# A nanobody against ribosomal protein bS20

The starting design is a 122-residue nanobody (VHH) lying along a largely helical face of small ribosomal subunit protein bS20, from the Terrabacteria group. Its poses, and the effects of changing it, are plausible forecasts from a structural model and have not been checked by experiment.

Target sequence: MANTKSAIKRVQIAERNRLRNKAYSSAVKTLMKKYFSTLEAYAANPTPELKQEVQQRMSAAYSKIDRAVKRGVLHRNNGARKKSRLAKQLKQYEMAKTSG

Starting nanobody: QVQLQESGGGLVQPGGSLTLSCAASGYTDGLLVTGWFRQAPGKENEGVAAIDIDSGDATYADSVKGRFTISRDNAKDTVYLRMNSLKPEDTAIYYCASVRLDLSTGELDVYWGQGTQVTVSS

Predicted complex (target, then binder):
Amino acid sequence: MANTKSAIKRVQIAERNRLRNKAYSSAVKTLMKKYFSTLEAYAANPTPELKQEVQQRMSAAYSKIDRAVKRGVLHRNNGARKKSRLAKQLKQYEMAKTSG
Amino acid sequence: QVQLQESGGGLVQPGGSLTLSCAASGYTDGLLVTGWFRQAPGKENEGVAAIDIDSGDATYADSVKGRFTISRDNAKDTVYLRMNSLKPEDTAIYYCASVRLDLSTGELDVYWGQGTQVTVSS
């Protein structure tokens, strides 16, 4: 019985990493959605606070994409495409702002 | 801050069926993936099945394909493992685990249930 509880704990540590790896694709999608939503709010009301939040969510999405690529969950070309999409959206807002 | 409770384990004859449940409570917003794992005496832990909570996409270990089905009921924050055509080799403690995304930190946190015993024996 004591061995059973010790074996359970050891197994949970090993399986934690495998389960976390499976969740990376879902996490990338969620963080990208939050970035796009925040960018839309910033475009409608360009405050310094929302600009800072946009940058933080972009950084969080980039970091998670990089980790997903490193762990083999995403192909590096897929990761690069996702990052390019994030950057393109910000640039389009900045170009619209400066062309007015 | 997420608690998982398994239920539905027990003793069943070979060829029989059981359905396990993994009910989540607490801060269940942000749950991404739930999986079932099993630990048989003297064996390494084995991933059995996993489901993406949002899409419903499921994966299975080769040893259970065609016999086990994972599903979810998001209204109840519950994931199910329907186990058919059970064999003595399926005897194990079954655990559910779920991964939550913390939007404030960007971290993935894993939560585990306590386990439920499944015994397949004459």

Numbering runs sequentially along each chain, with no antibody scheme. The binder's framework residues F37, N45 and W112 cover the target between V11 and L19. In CDR1, L32 and V33 meet target A23, S26 and A27, while D52 of CDR2 hydrogen-bonds to that serine. CDR3 lays V99, L101, L103, L108 and V110 along the target from R16 to K34, and its backbone hydrogen-bonds to target R20 and K64.

Each candidate is made from, and compared with, the incumbent, meaning the best design so far.

## The CDR loops around target A23 and A27

The first candidate combines L32H, A50E and E107Q, and is predicted to bind far worse. In the incumbent, L32 rests on target S26 and A27, while A50 and E107 only graze target K22 and K64. The candidate has no reliable pose. A polar histidine may suit the small hydrophobic patch poorly, but any of the replacements could be responsible.

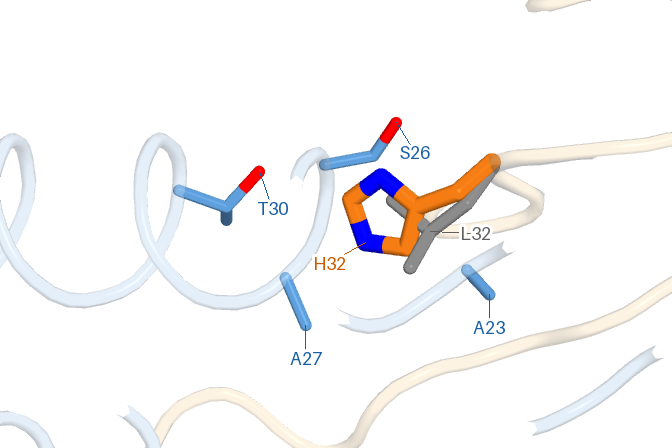
L32H laid onto the earlier pose beside target A23, S26, A27 and T30, with the old side chain gray, the new one orange and target residues blue. Dashes in these pictures mark polar contacts in a single prediction; some don't hold up in repeat predictions, and the text doesn't count them.

T59M with L108I also comes out far behind in the prediction. T59 in CDR2 only skims target K22, whereas L108 lies against target R20, A23 and Y24 and makes a backbone hydrogen bond to R20. The model cannot place the candidate with confidence. Isoleucine branches nearer the backbone and may fit poorly, though its effect is not isolated.

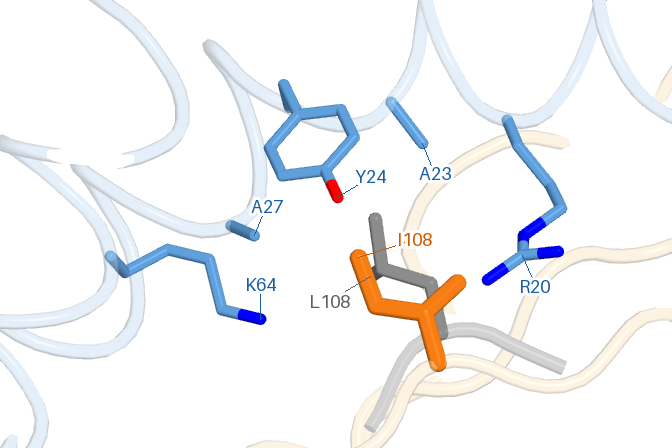
L108I with target R20, A23, Y24, A27 and K64.

L101I alone is predicted to be harmless. The CDR3 isoleucine keeps leucine's contacts with target A27 and L31 but gives up T30, and binder L103 loses touch with target K34. This position seems to accept either hydrophobic shape. With no gain, the incumbent stays.

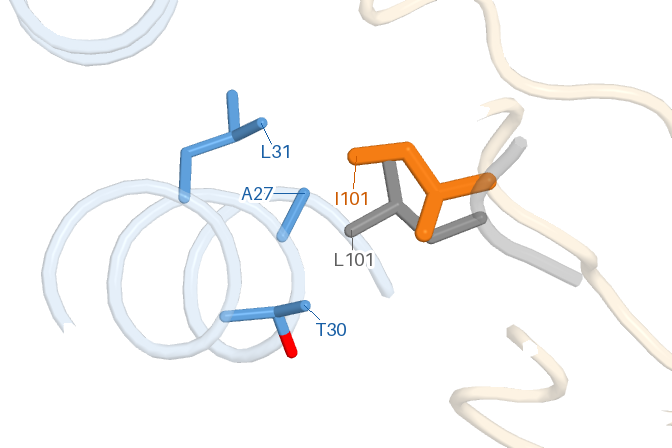
L101I with target A27, T30 and L31.

For L32Y with G106D, predicted binding is greatly reduced. L32 had covered target S26 and A27, and the backbone of G106 in CDR3 had bonded to target K64. No dependable pose remains. The tyrosine may be too large, or aspartate may disturb the loop or sit badly against the target.

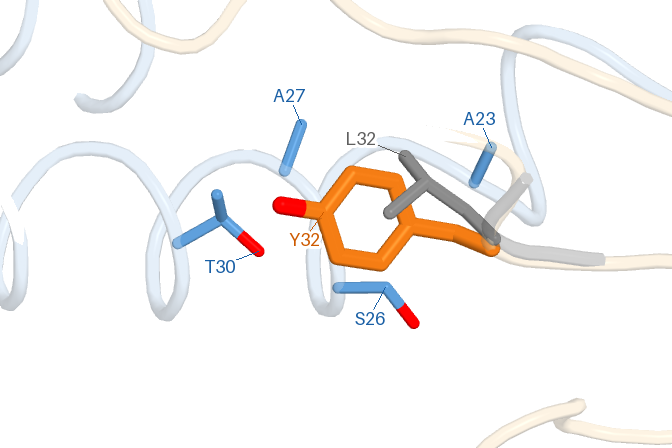
L32Y laid onto the earlier pose, with target A23, S26, A27 and T30.

The predicted effect of D52A with L108G is strongly negative. Alanine cannot make the hydrogen bond from D52 to target S26, and glycine removes the side chain that lay against target R20, A23 and Y24. Either loss could explain why the model finds no convincing placement.

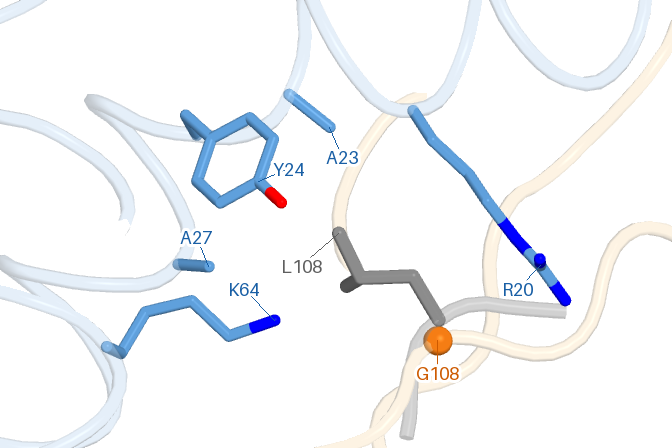
L108G with target R20, A23, Y24, A27 and K64.

A97P, V99F and L108D together are predicted to be very harmful. All lie in CDR3, where A97 had brushed target L19 and V99 had met L19 and A23. Proline constrains the backbone, phenylalanine adds bulk, and aspartate puts charge in leucine's place. With no trustworthy pose, their effects cannot be separated.

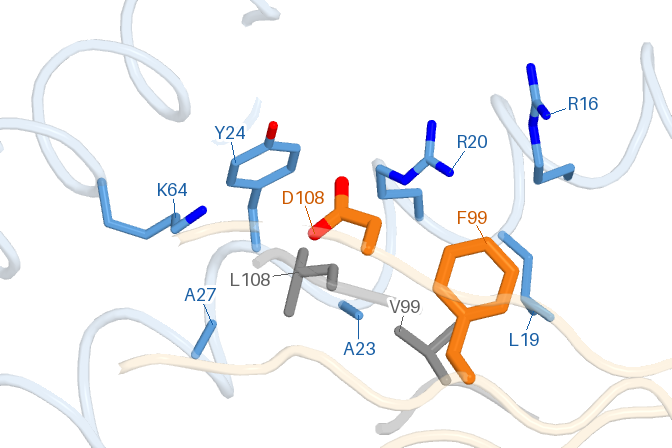
L108D and V99F laid onto the earlier pose, with target R16, L19, R20, A23, Y24, A27 and K64.

L108K on its own is predicted to bind far worse. The pose becomes uncertain, and here a single replacement accounts for it. Leucine's contacts with target R20, A23 and Y24 appear to be important, and a lysine would probably also be repelled by nearby target R20 and K64.

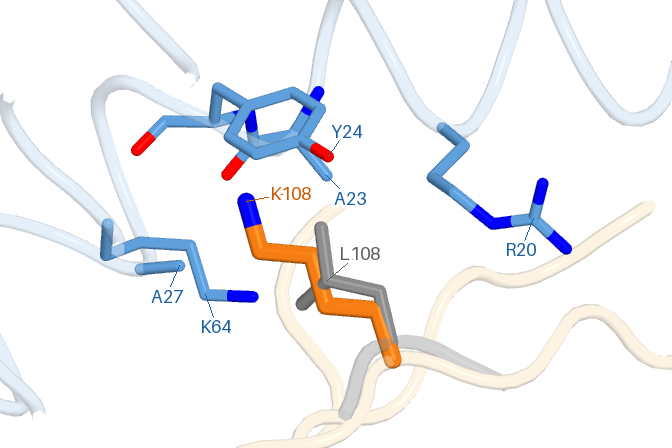
L108K laid onto the earlier pose, with target R20, A23, Y24, A27 and K64.

With V33I, predicted binding is essentially unchanged. The longer CDR1 side chain keeps target A23 and reaches K22. Elsewhere, binder L103 trades its contact with target K34 for a backbone hydrogen bond to R57. There appears to be room for the extra carbon but little reward, and the starting design remains the incumbent.

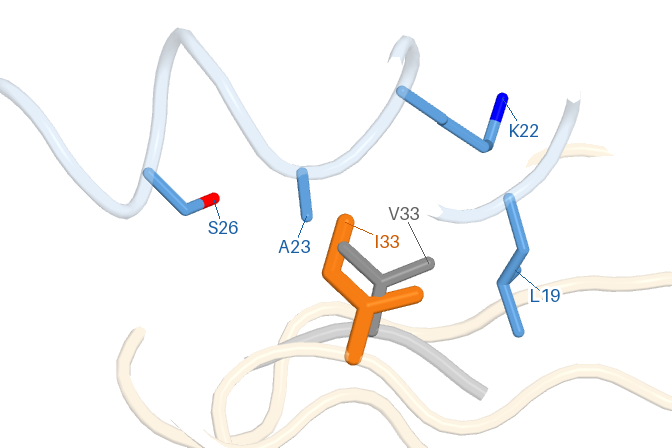
V33I with target L19, K22, A23 and S26.

## CDR1 near target T30, and the middle of the helix

G30Y with S104R comes out ahead in the prediction and becomes the incumbent. G30 had no consistent target contact, but the tyrosine lies against target T30, extending the CDR1 footprint. Position 104 in CDR3 makes no lasting contact as either serine or arginine. The ring is the more visible explanation, although an indirect contribution from R104 remains possible.

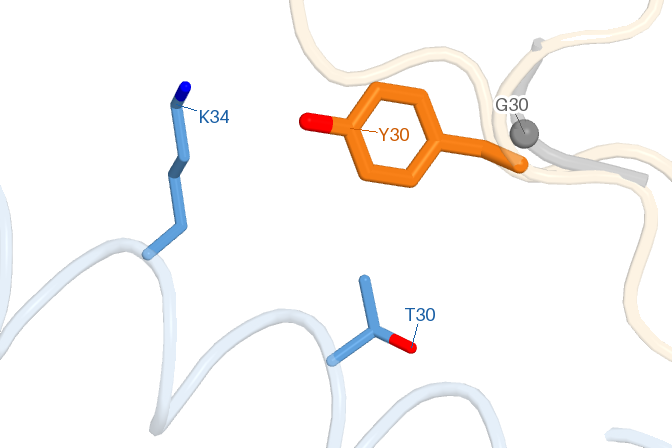
G30Y with target T30 and K34.

Y30F with L32R is predicted to bind worse. Phenylalanine keeps target T30 and adds K34. Arginine hydrogen-bonds to target S26 and rests against it, but loses the contacts L32 makes in this incumbent with A23 and A27. The new bond may not repay that lost hydrophobic cover, though removing the tyrosine hydroxyl could also matter.

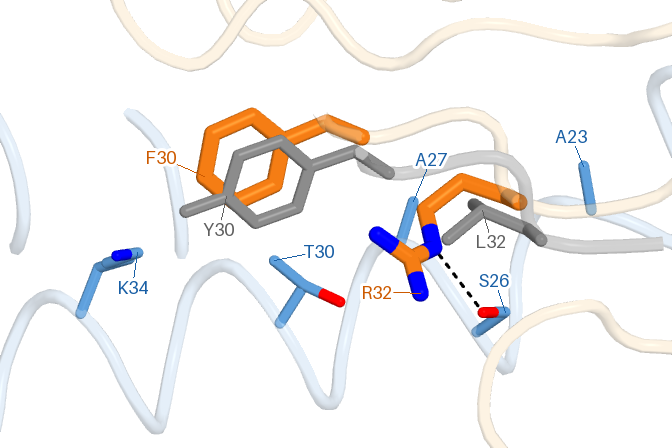
L32R and Y30F with target A23, S26, A27, T30 and K34.

V99D alone is predicted to be harmful. Aspartate still touches target A23 but loses L19. Binder V33 picks up that leucine, while framework N45 and W112 both lose target E15. A carboxylate is probably costly to bury on this nonpolar patch, even on a target rich in positive charge.

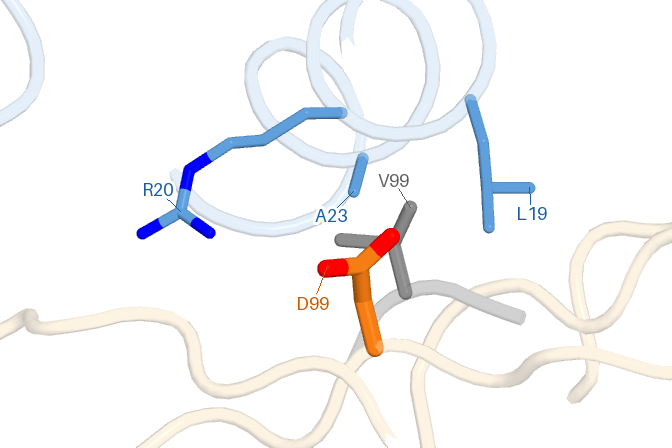
V99D with target L19, R20 and A23.

Y30R with V99W falls far behind in the prediction. Y30 had rested on target T30, and V99 on L19 and A23, but the candidate cannot be positioned reliably. Arginine brings positive charge near target K34, and tryptophan may exceed the space at position 99. Neither explanation is tested separately.

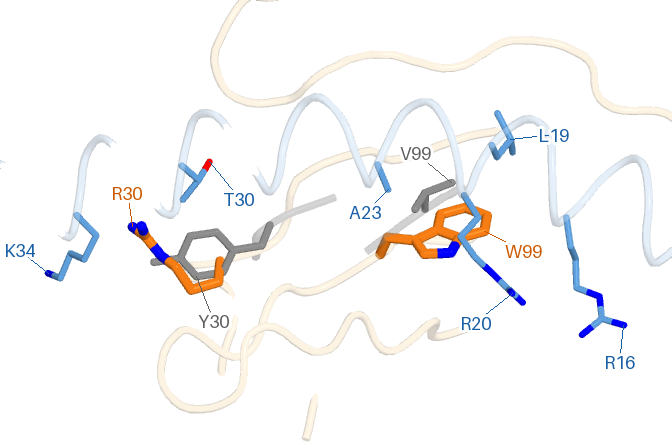
V99W and Y30R with target R16, L19, R20, A23, T30 and K34.

## CDR3 and its neighbours

A97K, L103T and V110I leave predicted binding about the same, though in a different pose. These positions had been near target L19, K34 and R16, respectively. Now binder K97 forms a salt bridge with target E94 while lying close to the like charge of the target's own K97. Binder T103 grazes target Y62 and K83, and I110 meets target K51. The tie therefore says little about how these side chains suit the original site, and the incumbent stays.

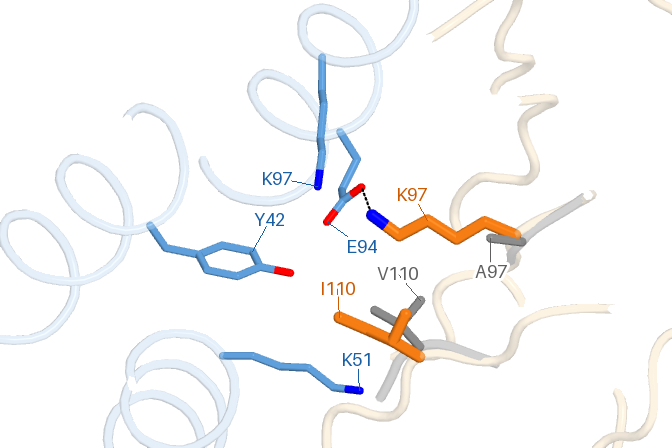
V110I and A97K, with the old binder laid onto the new pose, beside target Y42, K51, E94 and K97.

The predicted effect of Y30S, V99T and L108T is negative. Serine loses target T30, while T99 preserves valine's contacts with target L19 and A23. T108 keeps the backbone bond to target R20 but loses leucine's packing against R20, A23, Y24 and A27. Lost side-chain cover at positions 30 and 108 is a likely cause, in unknown proportions.

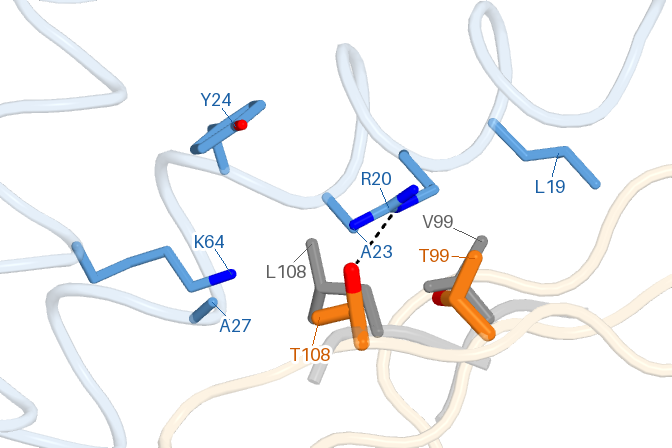
L108T and V99T with target L19, R20, A23, Y24, A27 and K64.

With Y30N, T59V and L108I, predicted binding is sharply reduced. The replacements remove the ring against target T30, alter a marginal contact with K22 and reshape the side chain beside Y24. No credible pose emerges. Both candidates carrying L108I fare this way, which casts suspicion on isoleucine, but both also change T59.

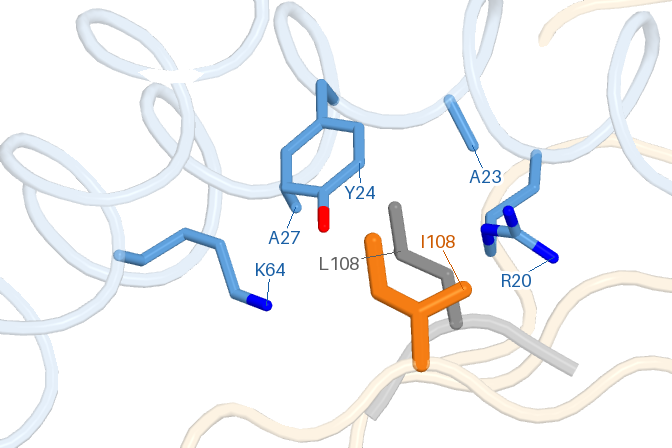
L108I with target R20, A23, Y24, A27 and K64.

G106I alone is predicted to be helpful and becomes the incumbent. Glycine offered only a backbone hydrogen bond to target K64. Isoleucine keeps it and adds packing against target L31, A60, K64 and R67, although binder L108 loses target A27. The branched side chain appears to fill unused space between two helices, where the carbon stems of lysine and arginine also offer nonpolar surface.

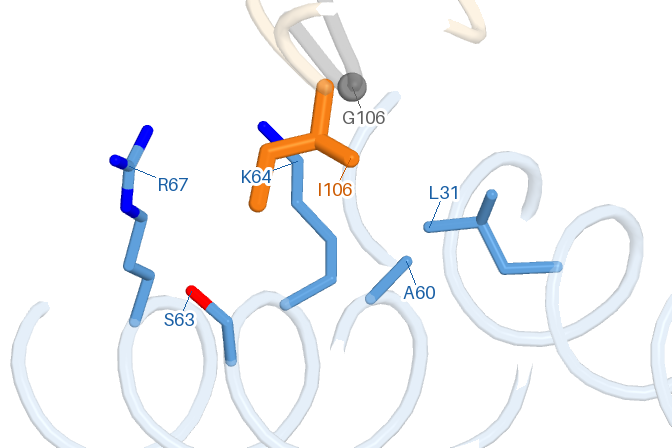
G106I with target L31, A60, S63, K64 and R67.

L32F with T34S is predicted to bind much worse. Phenylalanine keeps target A27 but shifts from S26 to T30, while binder position 34 has no regular contact before or after. Binder L101 loses target T30, and I106 loses target L31. The ring may crowd CDR3 away from the helix, though the serine could also alter how CDR1 is supported.

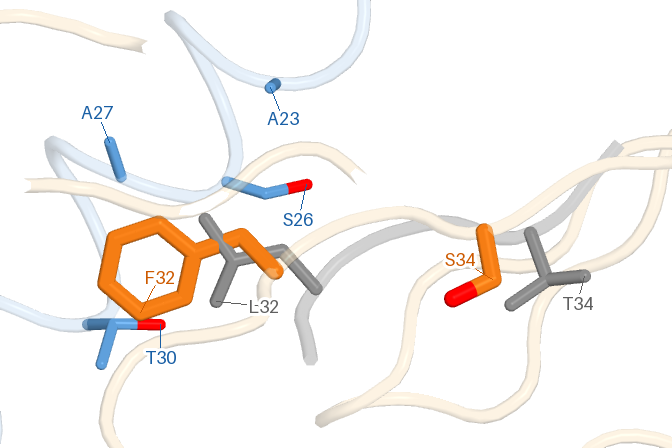
L32F and T34S with target A23, S26, A27 and T30.

With V99Y, I106V and E107D, predicted binding is improved, and the candidate becomes the incumbent. Tyrosine retains target L19 and A23 and adds R20, so a ring can fit at position 99. V106 keeps target L31, A60 and K64, including the backbone bond, but gives up R67. D107 preserves the salt bridge that E107 makes with target R67 in the previous incumbent. The tyrosine's wider reach is a plausible source of the gain, but no candidate isolates it.

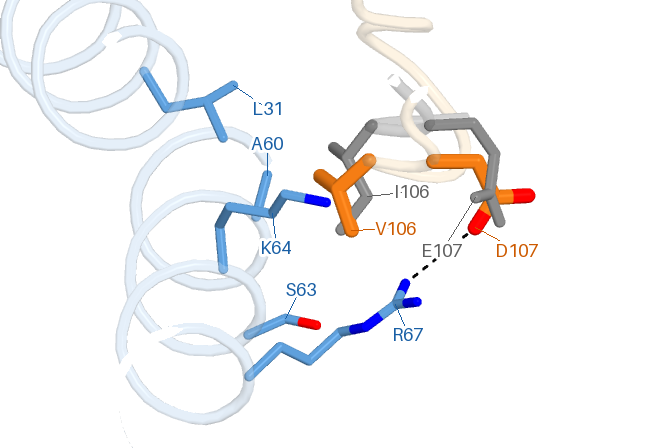
I106V and E107D with target L31, A60, S63, K64 and R67.

## The whole interface

The best design overall carries G30Y, V99Y, S104R, G106V and E107D. It is predicted to bind far better than the starting design, with a confidently modelled interface.

Final nanobody: QVQLQESGGGLVQPGGSLTLSCAASGYTDYLLVTGWFRQAPGKENEGVAAIDIDSGDATYADSVKGRFTISRDNAKDTVYLRMNSLKPEDTAIYYCASYRLDLRTVDLDVYWGQGTQVTVSS

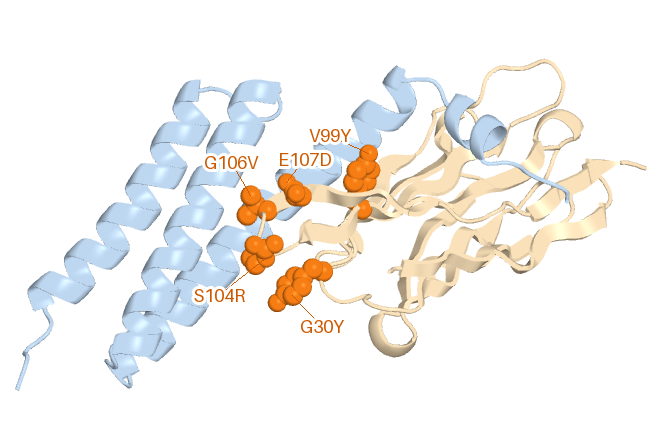
The final complex, with the target pale blue, the binder pale orange and side chains that differ from the start as orange spheres.

The predictions favor continuous hydrophobic cover along target L19, A23, Y24, A27 and L31. On the binder, that means leucine at 108 and 32, valine or isoleucine at 33, leucine or isoleucine at 101, and valine or tyrosine at 99. A branched hydrophobic residue at 106 extends the cover to target A60 and K64 while keeping the backbone hydrogen bond. Framework F37, Y95 and W112 continue it toward target I8 and V11.

Around this core, the favored design uses polar partners. Binder Y30 rests on target T30 and hydrogen-bonds to K34, D52 bonds to target S26, and D54 and D107 form salt bridges with target K33 and R67.

The clearest things to avoid are charges in the core, namely lysine at 108 and aspartate at 99. Every candidate that replaces L108 or L32 falls behind in the prediction, though nearly all carry other changes too. The predictions favor keeping those leucines, adding bulk where there is unused space, and placing acidic side chains beside the target's basic residues at the rim.